A binder at this site on ribose-5-phosphate isomerase from diatoms (Bacillariophyta) had to fit a largely helical surface where charged and polar side chains lay among nonpolar ones. The chemical problem was to cover the nonpolar groups without stranding the polar ones away from water or a partner. All structures and binding effects described here came from computation rather than measurement.

Target sequence: MIKILLGCDGFGEDLKNAIKTYLLSHNNKQYEVIDYGCCEYYKASATVATELKKLLERNETAFGMLFCGTGMGVSIIANKFEGISAATCENERAVRCARAISDANILCLGGKFTSSEDGIKMADAFLEQEFVQPPKSSEVSTPEWWSEDVENFLKTSKEGIAQVLAAQK

Starting minibinder, the first baseline: SELTEEDAEEFIRQAERFLREVERDGTPDDVEEFRRYVEELRRARGNSEAFARVLRAYVRASDEYKRRQRAAQ

Folding the sequences together gives this model.
């Protein structure tokens, strides 16, 4: 069971609802969709980040999706929470790279920038793409700079990131 | 979790709000098209597979309408 936590402000609400309805109507996956509703972008972001952190601390498989006007405010706020890696993405390639390279656990989209059809494709890509796996699909080719050296770096980079973050305590 | 009838009704209400916008700003053909989508969504309420298919067609159509309205400004 994969838990997907949703939140938005007024600018992102229509996009969130299209993606929510799509995820709930998809027959091939067991998603538990938890919709925290619509409020100020910073409250929506803080709620999803807080609840996602709790689930991850319980070793549950979970992701967040946040929606505002540009996607920027929600990611900025969510990234202030320990254990959260939120990525603002404007296309499928960016989404796949956010997962493959950065192990993002919250997708952030802007209702002013992303159509509902593109948002649905991006939500699917976000949930499909794995860390360190080549970021590709039928519509997105693997970047020319993607190599075994990049993969090896990514496999070891999490320890370095953890050390840098721990030093700031 | 699966699409509940309440979830479907929430999306249908969003589609009905969009239809009112189309009635204000769109052509008669646009209005007829989006009235048809709302009817199709309603007919699909108890069938998630059917609702998903209509949803995909609806979001593509509504995105195209929005693109045309922006280009006309």
């Amino acid at each position: 069971m994969i838990k997907i936590l949703l939140g938005c402000d007024g600018f992102g609400e229509d996009l969130k609802n299209a993606i929510k309805t799509y995820l709930l109507s998809h027959n091939n996956k067991q998603y538990e969709v938890i919709d925290y509703g619509c409020c100020e972008y910073y409250k929506a972001s803080a709620t999803v980040a807080t609840e996602l952190k709790k689930l991850l601390e319980r070793n549950e498989t979970a992701f967040g999706m946040l929606f505002c006007g540009t996607g920027m405010g929600v990611s900025i706020i969510a990234n202030k929470f320990e254990g959260i890696s939120a990525a603002t993405c404007e296309n499928e390639r960016a989404v796949r790279c956010a997962r493959a390279i950065s192990d993002a656990n919250i997708l952030c989209l802007g209702g002013k920038f992303t159509s509902s059809e593109d948002g649905i494709k991006m939500a699917d890509a976000f949930l499909e793409q794995e860390f360190v796996q080549p970021p590709k699909s039928s519509e997105v080719s693997t970047p020319e700079w993607w190599s075994e050296d990049v993969e090896n770096f990514l496999k070891t980079s999490k320890e370095g990131i953890a050390q840098v973050l721990a030093a700031q305590k | 979790s699966e699409l509940t009838e309440e979830d479907a009704e929430e999306f249908i209400r969003q589609a009905e709000r969009f239809l009112r916008e189309v009635e204000r700003d769109g052509t008669p053909d646009d209005v007829e098209e989006f009235r048809r989508y709302v009817e199709e969504l309603r007919r699909a309420r108890g069938n998630s597979e059917a609702f998903a298919r209509v949803l995909r067609a609806y979001v593509r159509a509504s995105d195209e309408y929005k693109r045309r309205q922006r280009a006309a400004q």

The binder met the target through its N-terminal loop and its first and third helices.

Changing Q to E at position 14, in the first helix, was predicted to make binding much weaker. Binder Q14 had rested against target D14 and hydrogen bonded to its backbone and to target N17. Glutamate lost these contacts and brought a negative charge close to target D14. Despite its similar shape, it cannot donate hydrogen bonds as an amide does, and repulsion probably added to the cost.

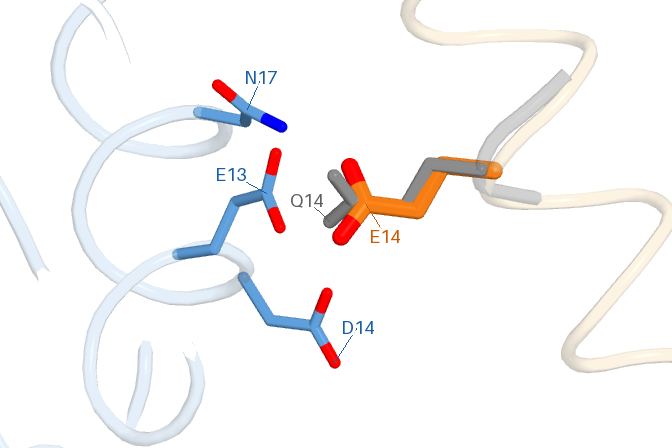
Q to E at position 14 near target E13, D14 and N17, with the old side chain gray, the new one orange and target residues blue. Here and below, any dashes link polar atoms that lie close in one sampled model; only those that persist from model to model count as bonds in the text.

The variant bearing F to S at position 51 fell far below the baseline in predicted binding. From the third helix, binder F51 had packed against target T21. With serine, no reliable bound arrangement emerged. A small hydroxyl side chain presumably could not replace the ring, either at the interface or in supporting the binder's fold.

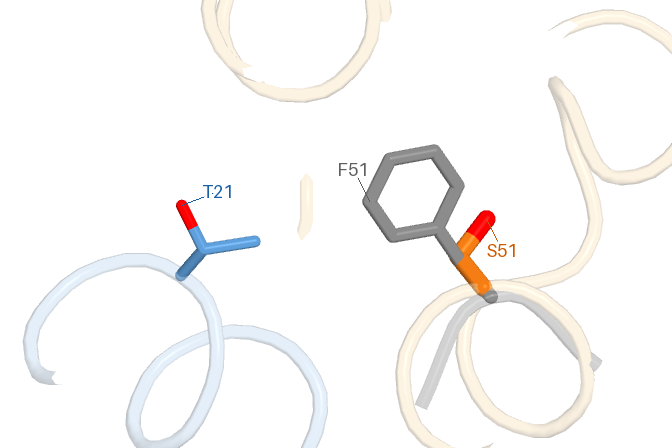
F to S at position 51 beside target T21, with the variant laid onto the earlier design's pose.

Once S to L at position 1 was introduced, the modelled interaction was severely undermined. Binder S1 had hydrogen bonded to the backbone of target strand residues Y31 and V33, whereas leucine simply lay against target E32. Binder R17 gained a salt bridge to target D14, but binder L3 lost target S25 and binder F11 lost target N17. The strand edge appeared to suit hydrogen bonding better than nonpolar bulk.

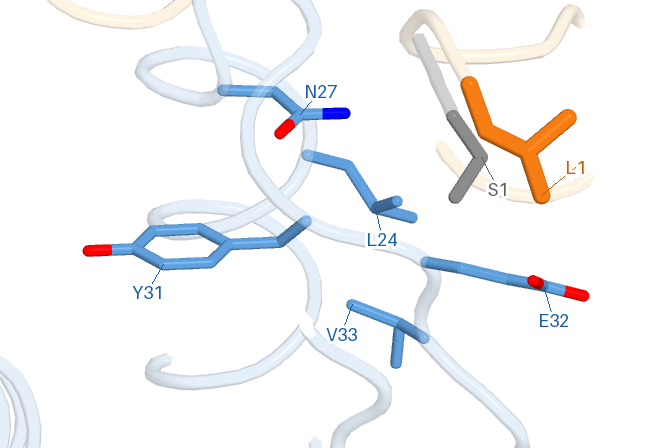
S to L at position 1 with target L24, N27, Y31, E32 and V33.

For P to G at position 28 together with R to A at position 45, the computed difference in binding was negligible. Both positions lay in the second helix and made no sustained target contact before or after, which probably explained the tolerance. Neither change was retained.

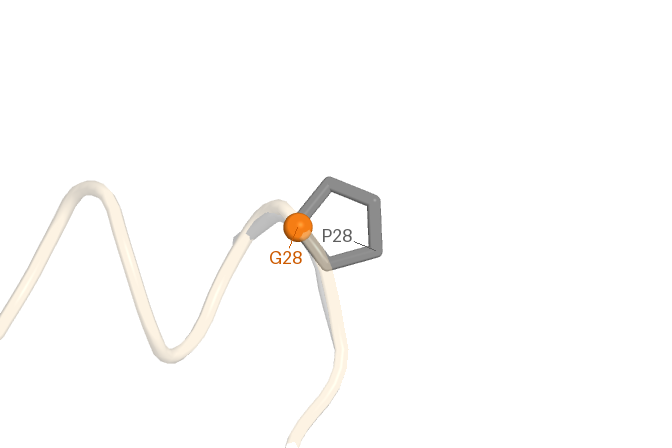
P to G at position 28, with no target residue near enough to be drawn.

E to I at position 2 was examined with A to L at position 52. Predicted binding was greatly diminished. Binder E2 had only grazed target L24, and isoleucine made no lasting contact. In the third helix, binder A52 had packed against target S25, while leucine met target L24 in a shifted pose. Binder L3 and D7 lost their packing on the target, despite new contacts from binder S1, F11 and Q14. Leucine may have crowded the interface, although the two changes could not be separated.

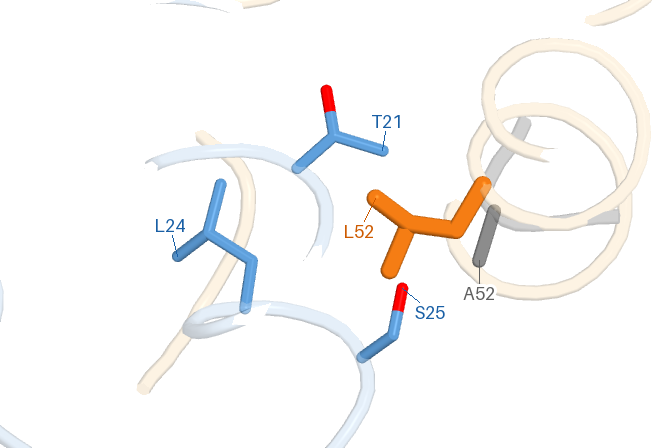
A to L at position 52 near target T21, L24 and S25, with the old binder laid onto the new pose.

With Q to N at position 14, the binder was expected to hold the target far less strongly. Asparagine kept the amide but was one methylene shorter. It lost the contacts with target D14 and scarcely reached target N17, which also lost its packing with binder F11. Reach therefore seemed to matter along with the functional group.

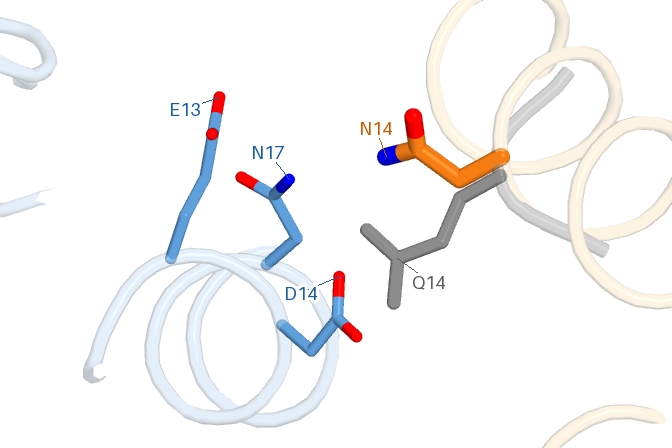
Q to N at position 14 with target E13, D14 and N17.

The binder carrying F to D at position 11 greatly underperformed the baseline in the predictions. From the first helix, binder F11 had covered target N17, A18 and T21. Aspartate yielded no dependable model of the complex, plausibly because it removed a broad nonpolar surface and put a charge where little water could reach.

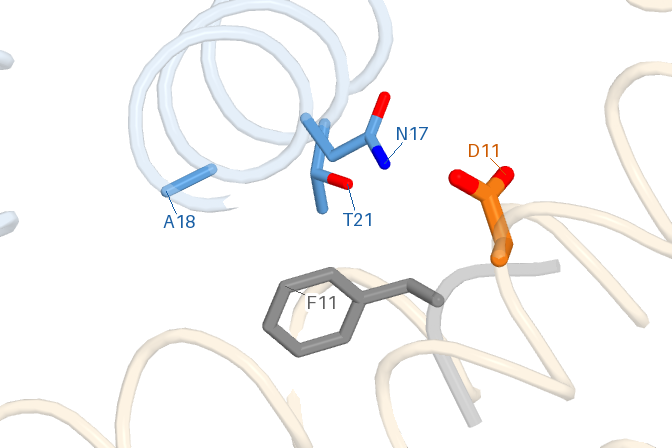
F to D at position 11 with target N17, A18 and T21.

After K replaced Q at position 14, the predicted interaction was sharply weakened. Although a positive charge might have complemented target D14, lysine only packed against target N17 and reproduced none of glutamine's hydrogen bonds. Binder F11 also lost target N17 and A18. Taken with the glutamate and asparagine variants, this suggested that the position needed a neutral amide of glutamine's length.

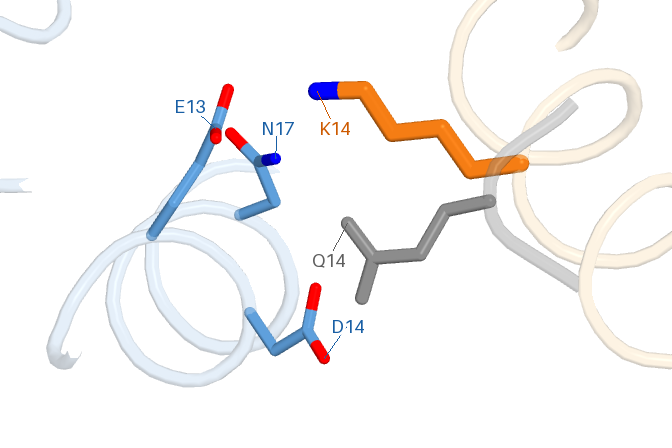
Q to K at position 14 with target E13, D14 and N17.

The computed effect of E to Q at position 10 together with G to S at position 46 was an increase in binding. In the first helix, the salt bridge from binder E10 to target K20 became a hydrogen bond, and binder R17 gained a salt bridge to target D14. Position 46, in a loop, had no persistent target contact in either form. Removing a negative charge near target E13 and D14 may have helped, but neither change was tested alone. Both entered the baseline.

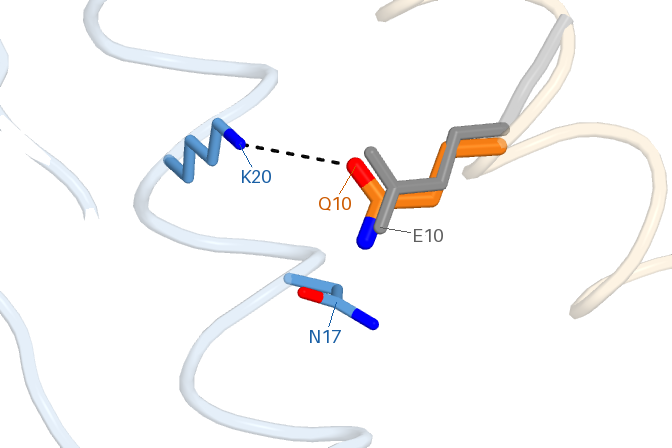
E to Q at position 10 with target N17 and K20.

L to F at position 55 was examined, and modelled binding was reduced. In the third helix, binder L55 had packed against target T21 and Y22, whereas phenylalanine contacted T21 and N17. Binder Q10 and V59 gained contacts with target E13 and A18, respectively, but binder S1 and L3 lost their backbone pairing with target Y31 and L24. The larger ring probably reseated the binder at the expense of its N-terminal loop.

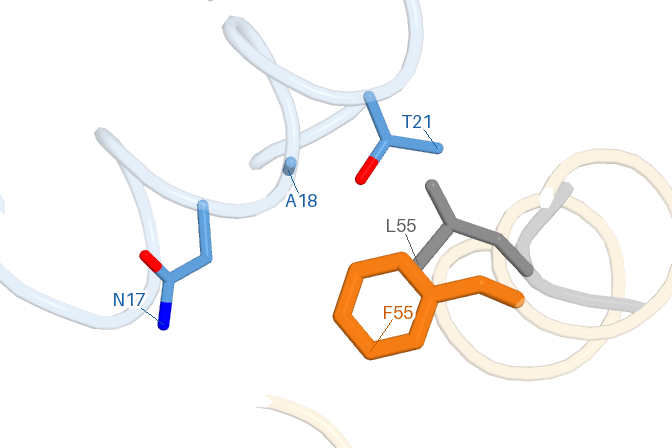
L to F at position 55 near target N17, A18 and T21, with the old binder laid onto the new pose.

Given D to F at position 7, the binder was predicted to bind much less strongly. In this baseline, binder D7 in the first helix formed a salt bridge with target K20 and packed against target L24. The variant could not be placed on the target with confidence. A ring might have suited L24, but it could not pair with the lysine and may have been too bulky.

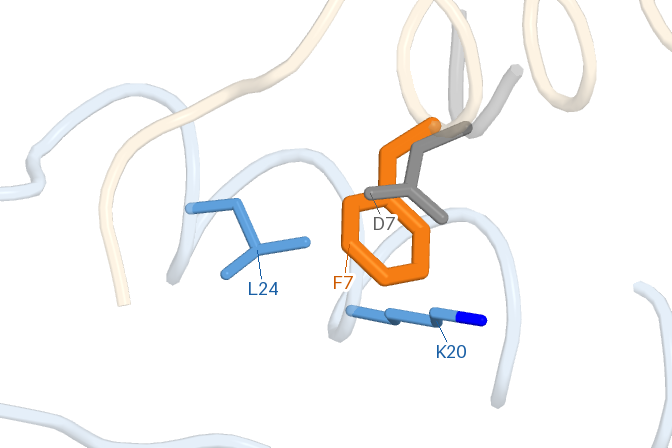
D to F at position 7 with target K20 and L24.

The variant bearing A to G at position 52 outperformed the baseline in predicted binding and replaced it. Alanine had packed against target S25, which glycine only brushed. The contacts alone did not explain the gain, especially as glycine usually destabilizes helices. Removing the methyl group may have eased a tight approach, consistent with the earlier variant containing leucine here.

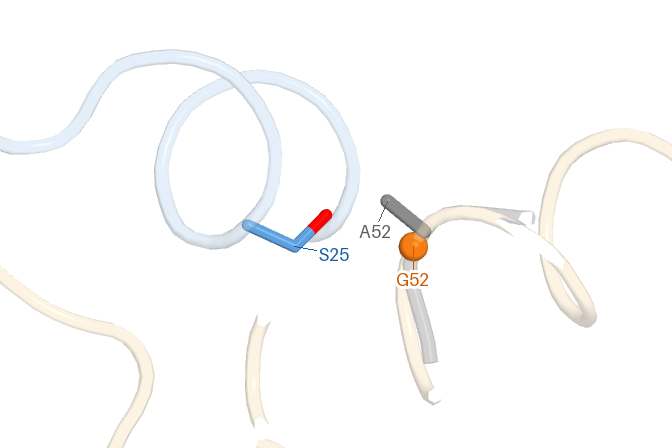
A to G at position 52 beside target S25.

Once F to W at position 11 and R to E at position 17 were made, the computed interaction was greatly weakened. Binder F11 had covered target N17, A18 and T21, while binder R17 only skimmed target D14 in this baseline. No credible bound pose remained. Tryptophan may have been too large, glutamate may have been repelled by target D14, or both.

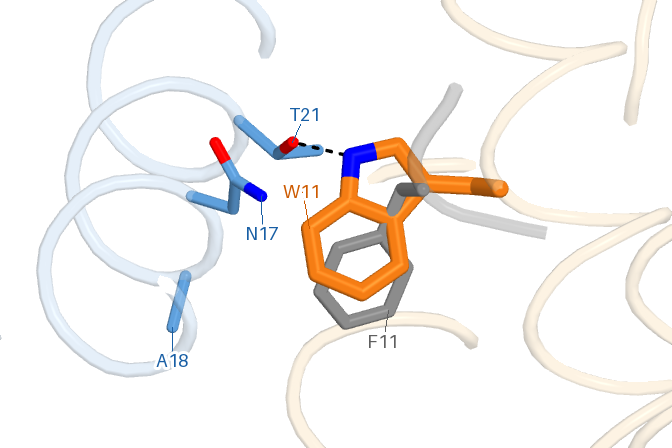
F to W at position 11 with target N17, A18 and T21.

For R to D at position 56, the predicted result was an increase in binding. Binder R56, in the third helix, had lain against target Y22 and I120. Aspartate gave up that packing and hydrogen bonded to target H26 in a loop. A short acceptor facing the histidine apparently served better than a long, flexible cation. The change was carried into the baseline.

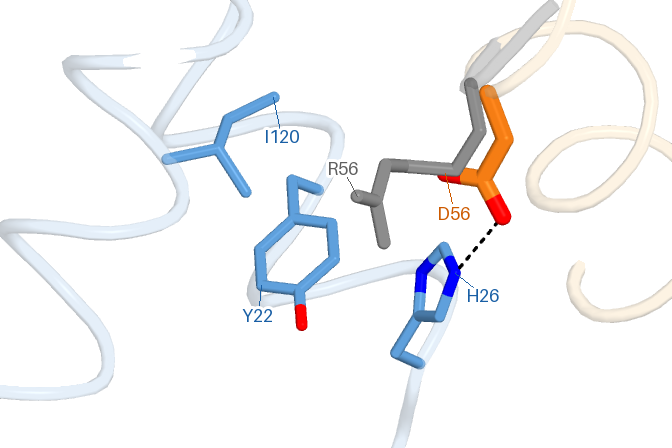
R to D at position 56 with target Y22, H26 and I120.

L to K at position 3 was examined alongside D to Y at position 7. Expected binding was greatly diminished. Binder L3 had packed against target T21, L24 and S25 and shared a backbone hydrogen bond with L24, while binder D7 had engaged target K20 and L24. The complex could no longer be modelled reliably. Lysine probably suited the nonpolar contact poorly, though the earlier phenylalanine variant suggested that a ring at position 7 could alone have been enough.

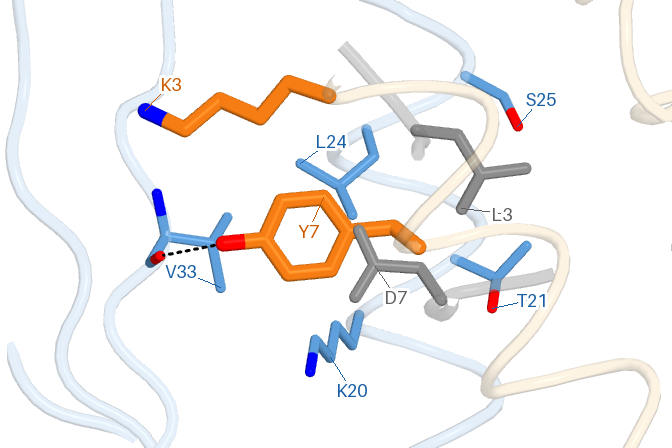
L to K at position 3 and D to Y at position 7 with target K20, T21, L24, S25 and V33.

With S to P at position 48, the binder was predicted to bind about as strongly as the baseline. Serine had only grazed target L24 and S25, and proline lightly touched S25. The position was peripheral and near the start of the third helix, where proline is often tolerated. The change was not kept.

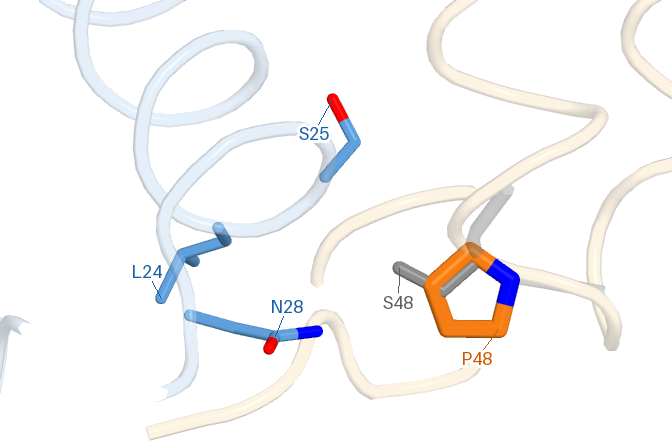
S to P at position 48 with target L24, S25 and N28.

The best design overall combined E to Q at position 10, G to S at position 46, A to G at position 52 and R to D at position 56. Its interface was modelled with confidence, and its predicted binding far exceeded that of the starting design.

Final sequence: SELTEEDAEQFIRQAERFLREVERDGTPDDVEEFRRYVEELRRARSNSEAFGRVLDAYVRASDEYKRRQRAAQ

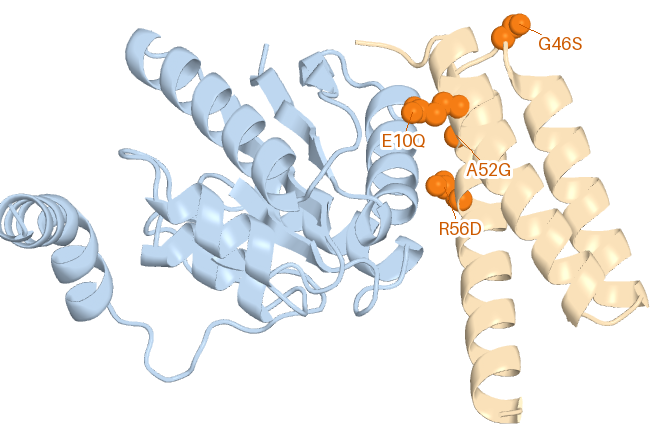
The whole final complex, with the target pale blue, the binder pale orange and side chains differing from the start as orange spheres.

The predictions favored closely fitted nonpolar side chains around target T21, supplied by binder L3, F11, F51 and L55. Around these, they favored matched polar partners: binder S1 for the target strand backbone, D7 for target K20, Q14 for target D14 and N17, and D56 for target H26. Glycine was preferred at position 52, opposite target S25, and binder Q10 was favored in combination with S46. Binder V59 packed against target S116, E117 and I120, and binder D63 hydrogen bonded to the backbone there despite the nearby like charge of E117, but neither was varied.

The predictions argued against small polar residues at binder positions 11 and 51, rings at 7 and 55, leucine at 1, and a charged or shorter side chain at 14. Bulk at 52, tryptophan at 11, lysine at 3 and an acid at 17 were also suspect, although each was tested only alongside another change.